Changing a helical minibinder against a MobA-like protein

We start with a minibinder of 63 residues, which lays two helices against a MobA-like NTP transferase domain-containing protein from Rhodanobacteraceae. All structures and binding effects here are computed rather than measured, and they could be mistaken.

The target, possibly one domain of the full protein: MIIGLILAGGLSSRMGEDKALMEVDGVTMLDRTARTLRGLGVDLVAVSGSRPGGIPDRWAGTGPVGGMASAAAVLPDAELVVVPVDMPRLGAEVLMPLLAQRSLPATRWEGHPLPMRLTLNAGTRDALATLMTLTGRERSVSALQARIGTTTLPLDGLDPLFLANCNTPDEWREANA

The starting binder: NNEEIFEFRLQQVVEIMRLIKRFEKKGENPDSIKKLKELRDISFKTLSEEDQKRAKEEFKKEQ

Predicted structure:
Amino acid sequence: MIIGLILAGGLSSRMGEDKALMEVDGVTMLDRTARTLRGLGVDLVAVSGSRPGGIPDRWAGTGPVGGMASAAAVLPDAELVVVPVDMPRLGAEVLMPLLAQRSLPATRWEGHPLPMRLTLNAGTRDALATLMTLTGRERSVSALQARIGTTTLPLDGLDPLFLANCNTPDEWREANA
Amino acid sequence: NNEEIFEFRLQQVVEIMRLIKRFEKKGENPDSIKKLKELRDISFKTLSEEDQKRAKEEFKKEQ
């Protein structure tokens, strides 16, 4: 079973705007990201974040790992494709290679903790729970990946635009150009 | 030109319903079925009455 998990927790503190509701070509990033995951043929698209249809955060202000830990409590065992909402050009070229490599509990691209493939099972649930007892940089996606074992794919031949994220108004305008 | 924008919540509910039926037919992990039923109920309640009807109709088409 494959579950696409969209990390849509919280508003952008820099802009006071909800990144998941930012639009590219008239479609919200949440809907665009869900369409991308469904195009891979995932069995379920789940959303992390305190919003309608989302899995509520159990821990305030804990970032992406908090969202994954909250999702882990309510999702069944599965292969997760964990994706952010700030990558408007994310597609199969990035995500399918992650799903193909399953020798370790996680798979990521070099230099990019997200998107990632994550095997959700008892062991990785326990790793997430342990990280939730920590603070600061010790509770990061990279820290999870170091703890559980991760395959890192080389960037060679991948168009870097597929992994480009948007954080500023200028970057969002450029994505809409 | 009058294409319907498909909200992720409606599709999510239909996907959960499909997974529950698949697991129940195969007699697979009851803990997974319980988690999926809880997620379905929470997600279904966030839909408008119109979207609740559409989710049930989409699921029935696949019976």

The binder's first helix supplies most of the interface. Its F8 rests on target L30, V47 and G53. Its Q12 and E15 hydrogen-bond to the target backbone, while its E15 and R22 form salt bridges with target R38 and D43. Its I16, L19 and F23 cover a patch around target L44 and M1, and the second helix adds contacts with target P52, I55, V74 and P76. Every change is in the binder, and each mutant is compared with the parent sequence, meaning the best design so far.

1. We set I5->Y + F8->N against the starting design, and its predicted binding is superior. Binder I5 only grazes target D31, whereas Y5 hydrogen-bonds to it through its own backbone. N8 gives up the phenylalanine's packing, sits against target A34 and hydrogen-bonds to target R38. A small amide may suit this partly charged surface, though either change could be responsible. This becomes the parent sequence.

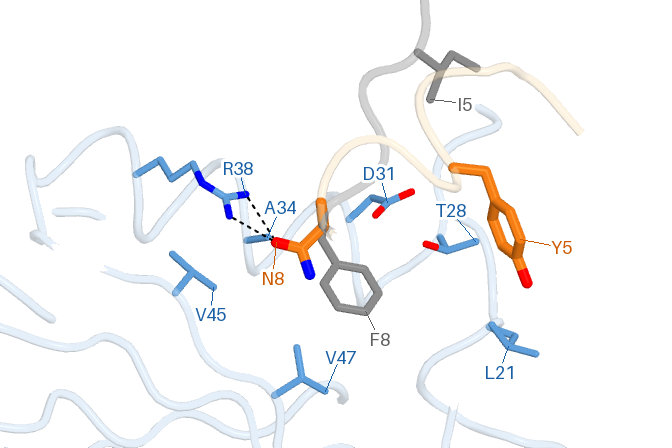
I5->Y + F8->N near target D31, A34 and R38, with old side chains gray, new ones orange and target residues blue. These views use one predicted model apiece and draw its polar contacts as dashes; the text follows the consensus of the predictions, so the two can differ.

2. Introduced into the parent sequence, E4->G + Q12->L + K35->A produces a large loss in predicted binding. The mutant cannot be placed reliably, so we have only the old contacts. Binder E4 pairs with target R35, Q12 bonds to the backbone of target V45 and G53, and K35 lies along target A73 to L75. Leucine cannot reproduce glutamine's side-chain hydrogen bonds, which may contribute.

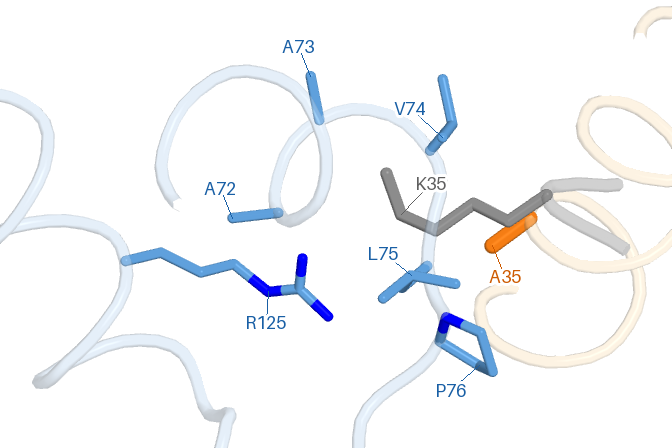
K35->A beside target A73, V74, L75 and R125.

3. Binding-wise, N1->H + Y5->H + L19->M is predicted to be essentially unchanged. Binder H1 makes no lasting contact, H5 only brushes target D31, and M19 keeps target M1 and D43 but loses L44. Binder E15 also loses its bond to target V45, and R22 its salt bridge. The contacts don't explain why this costs so little. We keep the parent sequence.

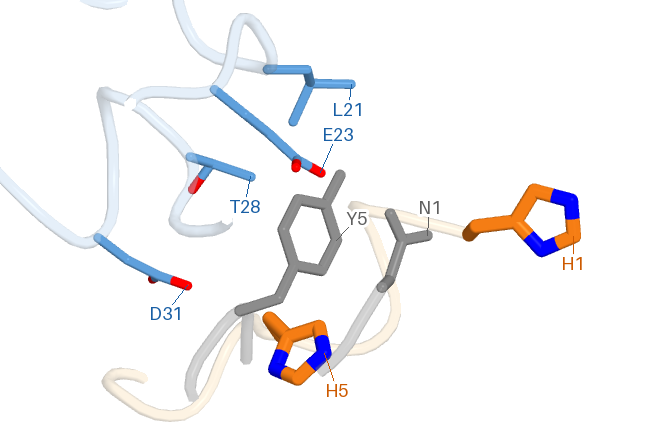
Y5->H + N1->H with target L21, E23, T28 and D31.

4. Relative to the parent sequence, R9->E + L36->V is expected to bind worse. Binder E9 keeps target P52 but loses G53, while V36 still meets target P76. Elsewhere, despite some new contacts, binder Q12 and E15 both lose their hydrogen bonds to the backbone of target V45. Perhaps the reversed charge or the shorter side chain disturbs how the first helix sits.

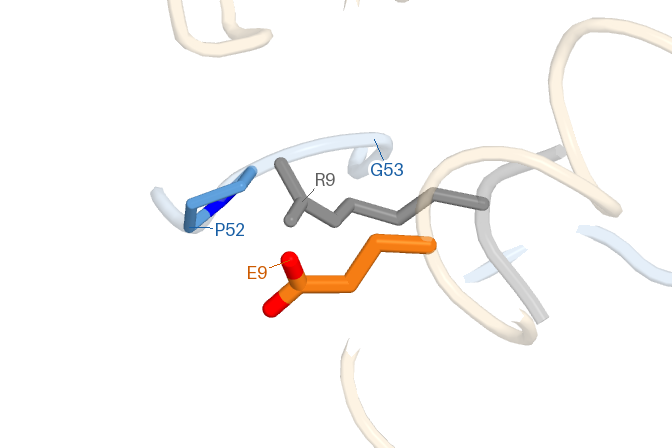
R9->E next to target P52 and G53.

5. For N8->I + Q12->M, predicted binding moves in neither direction. Two amides give up their hydrogen bonds for nonpolar packing, with binder I8 against target L30 and M12 against target A46 and I55. The second helix gains contacts too. The new packing plausibly offsets the lost bonds, so Q12 is replaceable in at least this setting. Neither change is kept.

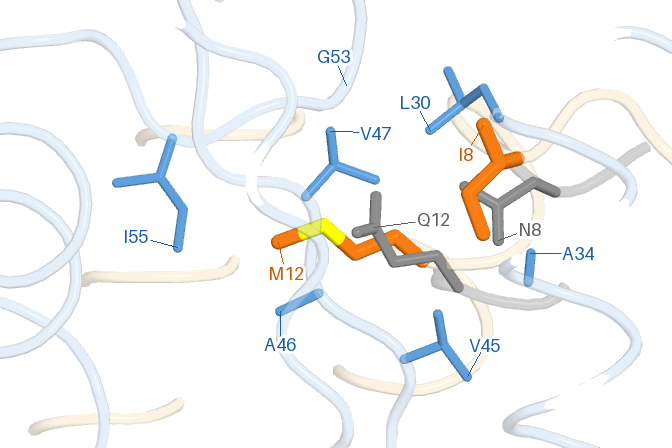
Q12->M + N8->I among target L30, A34, A46 and I55.

6. The Y5->M + N8->A mutant binds worse, according to the prediction. Binder M5 retains the hydrogen bond to target D31, which needs only its backbone. A8, however, loses the packing on target A34 and the bond to target R38. Alanine may be too small to offer anything in exchange, although we cannot separate that from removing the tyrosine ring.

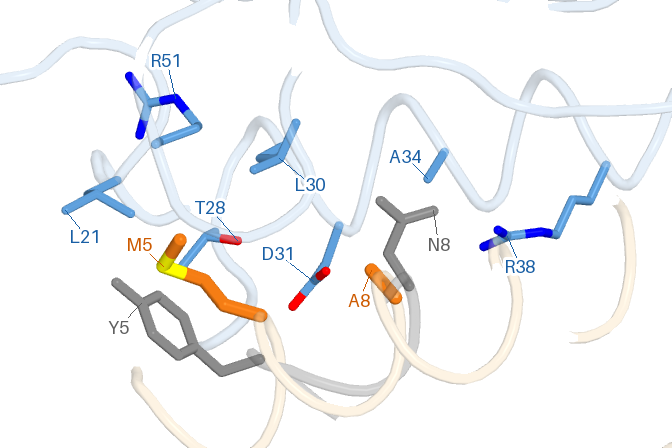
Y5->M + N8->A with target D31, A34 and R38.

7. Set against the parent sequence, Q12->G + E15->N is far inferior in modelled binding, and no trustworthy pose emerges. The changes remove both side chains that bond to the backbone of target V45, along with the charge that pairs with target R38. Glycine also tends to destabilize helices, so both the contacts and the helix presenting them may suffer.

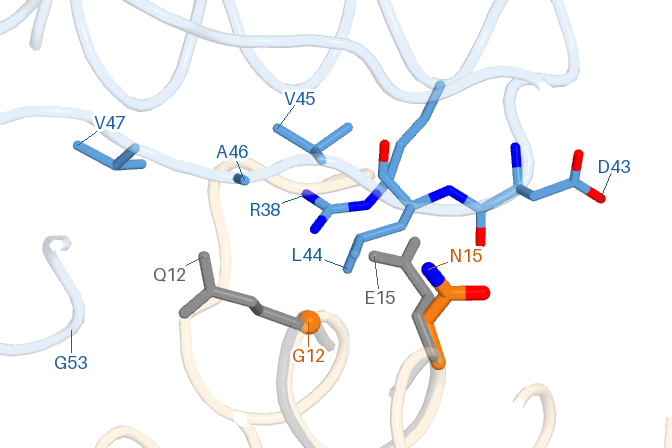
E15->N + Q12->G laid onto the parent sequence's pose, near target R38, L44, V45 and G53.

8. Introducing N1->H + Q11->I produces no net change in computed binding. Binder position 1 goes from grazing target E23 to having no stable partner. I11 loses glutamine's hydrogen bond to target R38 but still leans on that residue, suggesting that packing is enough here. The parent sequence stays.

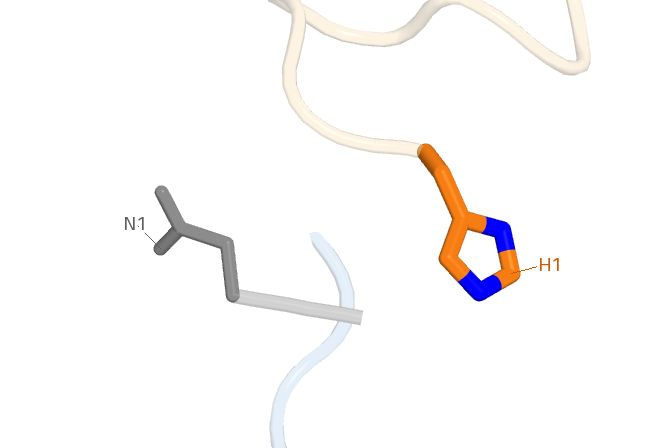
N1->H, with the old binder laid onto the new pose and no target residue near enough to draw.

9. In predicted binding, N2->S + E4->G is greatly improved. Binder position 2 has no steady contact before or after, and G4 gives up the salt bridge to target R35. The pose shifts, bringing binder Y5 against target A34, R38 and V45, while N8, Q11 and E15 each shed an interaction. A more flexible loop may let the tyrosine settle, though neither change is tested alone. We carry both forward.

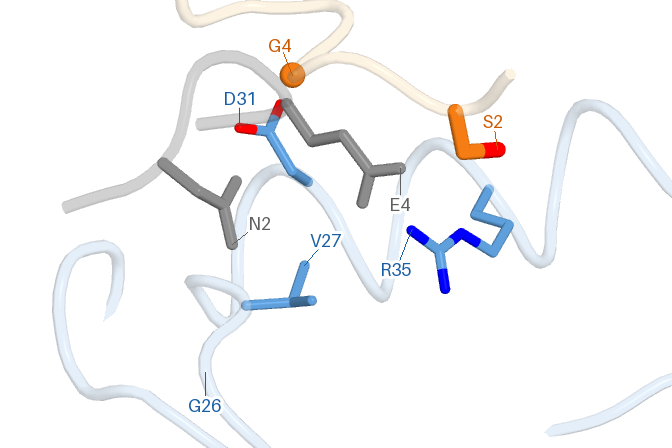
E4->G + N2->S near target V27, D31 and R35.

10. Relative to this new parent sequence, R22->K + L36->R is predicted to bind far worse, and its placement is uncertain. In the parent, binder R22 pairs with target D43 and L36 rests on target P76. Lysine keeps the charge with less reach, while arginine brings a charge to a nonpolar contact. Either could be the trouble.

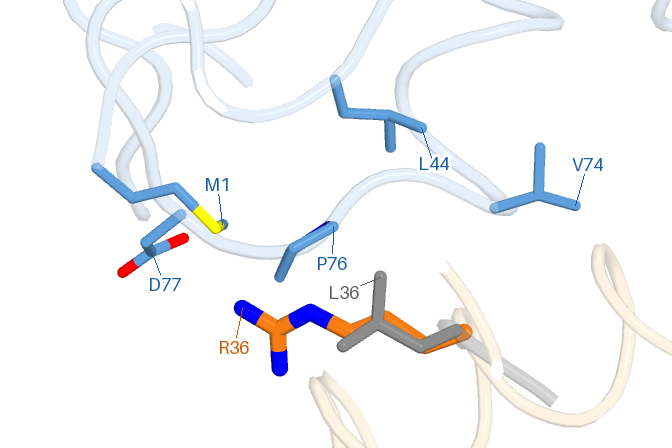
L36->R laid onto the parent sequence's pose, beside target M1, L44, V74 and P76.

11. With F23->L + T46->Y, the direction of predicted binding is steeply downward. Both binder positions keep their partners, target M1 and P52 respectively, while binder Y5 moves from target A34, R38 and V45 to L30. The altered side-chain sizes might unsettle the fit, but the contacts don't account for so large a drop.

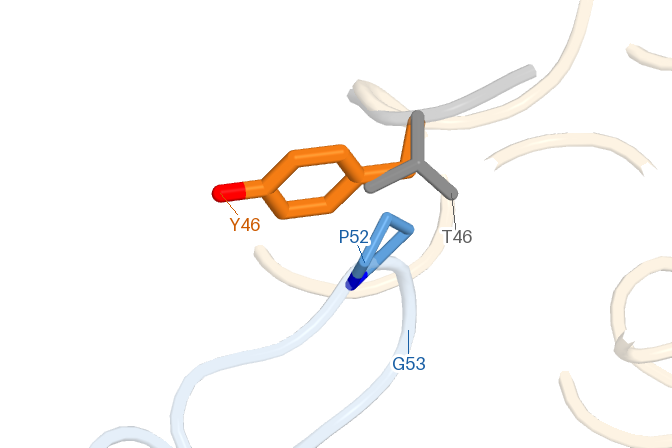
T46->Y beside target P52 and G53.

12. The R9->V + K35->I + T46->N mutant is expected to bind worse. Binder V9 trades target P52 for G53, I35 loses target A73, and N46 stays on target P52. The pose shifts, taking binder Y5 toward target L30, R51 and P52. Valine and asparagine are relatively poor helix formers, which may matter, but no single cause stands out.

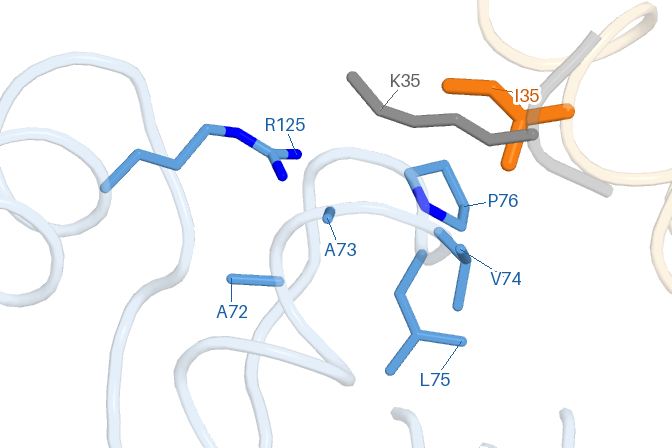
K35->I with target A73, V74, L75 and R125.

13. We compare F6->R + K35->A with the parent sequence, and their computed binding is indistinguishable. Binder F6 nestles among target L30, A34 and V45 to V47, whereas R6 merely skims target D31. A35 keeps only target V74 but removes a positive charge near target R125. The binder repositions, with S2 reaching target P52, G4 bonding to target T28 and Y5 meeting target L21, which may compensate. We keep neither change.

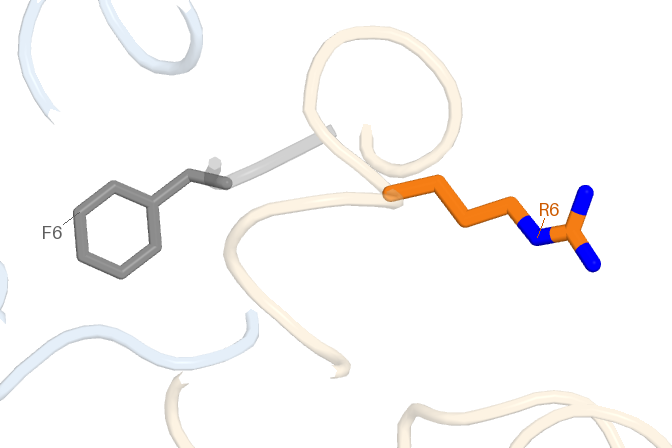
F6->R, with the old binder laid onto the new pose and no target residue within drawing range.

14. Put into the parent sequence, G4->Y + R22->H produces a large predicted loss of binding. Binder Y4 gains packing on target V27, D31 and R35, but its neighbour Y5 leaves target A34, R38 and V45. H22, shorter than arginine and mostly uncharged, loses the salt bridge to target D43. A stiffer loop and the missing charge pair are both plausible causes.

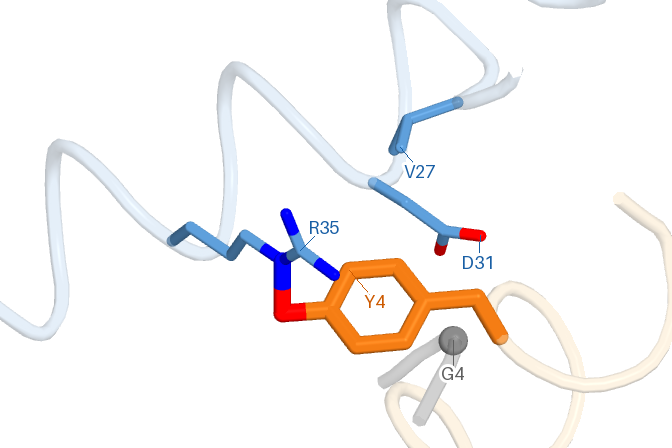
G4->Y against target V27, D31 and R35.

15. Binding-wise, F6->K + I16->L + I42->K is predicted to be improved. Binder K6 gives up the phenylalanine's packing, L16 stays on target L44, and K42 lets go of target G53. In the shifted pose, binder Y5 exchanges target D31, A34 and R38 for L21, L30 and R51. That seating may help, but mutant 13 also replaces F6 and moves Y5 without a gain, so the other changes may matter. All three enter the parent sequence.

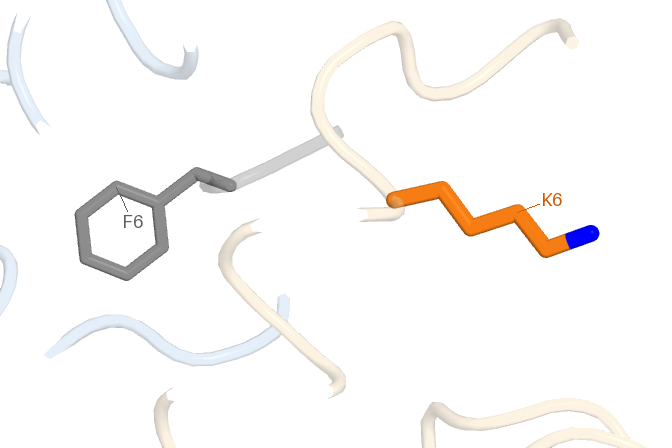
F6->K, with the old binder laid onto the new pose and no target residue close enough to show.

16. Relative to that parent sequence, N1->M + E28->K is expected to bind far worse. Neither of these binder loop positions holds on to the target, before or after. Yet the pose shifts, binder E7 loses its packing on target R35, and binder N8 loses its backbone bond to target D31. The effect seems indirect, and the contacts leave its size unexplained.

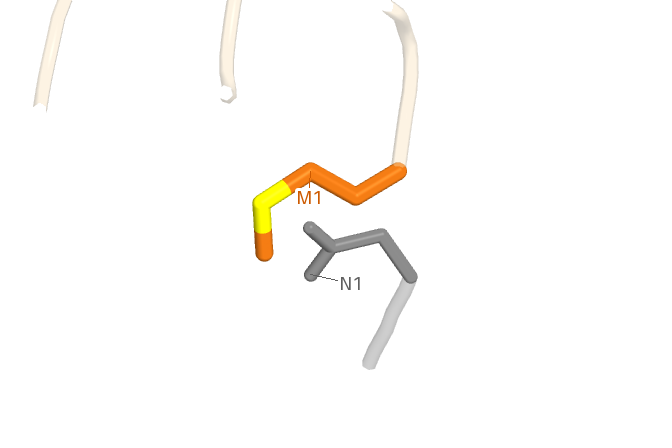
N1->M, with the old binder laid onto the new pose and no target residue near enough to appear.

17. For Q11->G + L19->M, predicted binding heads sharply downward, with no dependable pose. In the parent, binder Q11 packs against and bonds to target R38, and L19 touches target M1. Mutant 3 tolerates M19 and mutant 8 tolerates I11, albeit in an earlier parent. Suspicion therefore falls on glycine, which has no side chain to pack and may loosen the helix.

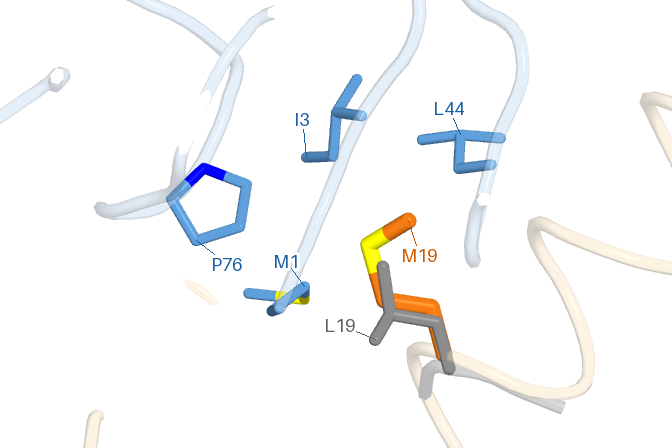
L19->M laid onto the parent sequence's pose, near target M1, I3, L44 and P76.

The best design overall is mutant 15, carrying N2->S + E4->G + I5->Y + F6->K + F8->N + I16->L + I42->K. It is predicted to bind far better than the start, and its interface is modelled with confidence.

Its sequence: NSEGYKENRLQQVVELMRLIKRFEKKGENPDSIKKLKELRDKSFKTLSEEDQKRAKEEFKKEQ

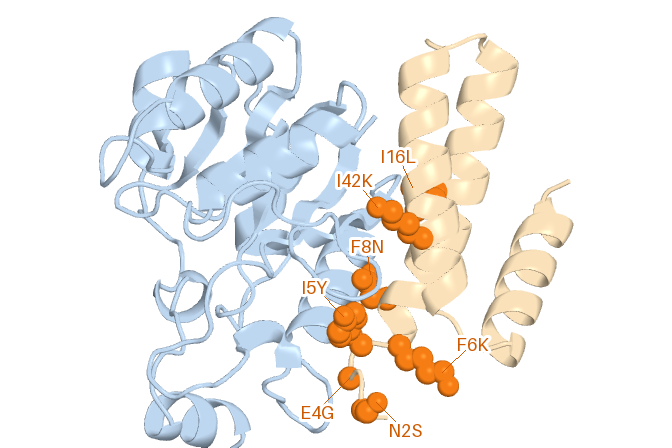
The whole final complex, with the target pale blue, the binder pale orange and side chains that differ from the start as orange spheres.

So what does this target want? The predictions favor a first helix with a polar middle: binder N8, Q11 and E15 gather around target R38, while Q12 and E15 bond to the backbone of target V45. Nonpolar residues that still pack are tolerated at binder position 11, or at 8 and 12 together. Further along, the favored binder has nonpolar L16, L19 and F23 over target L44 and M1, and R22 opposite target D43. Its second helix lays K35 and L39 on target V74, and T46 on target P52. In its opening loop, glycine at position 4 accompanies a tyrosine at 5 that packs among target L21, L30, R51 and P52.

The predictions argue against glycine at binder positions 11 and 12, alanine at 8, and the replacements tried for R9, E15, R22, F23, L36 and T46. Since every mutant combines changes, each of these warnings is an inference. Even loop positions without target contacts deserve care, because changes there accompany both a large predicted gain and a large predicted loss.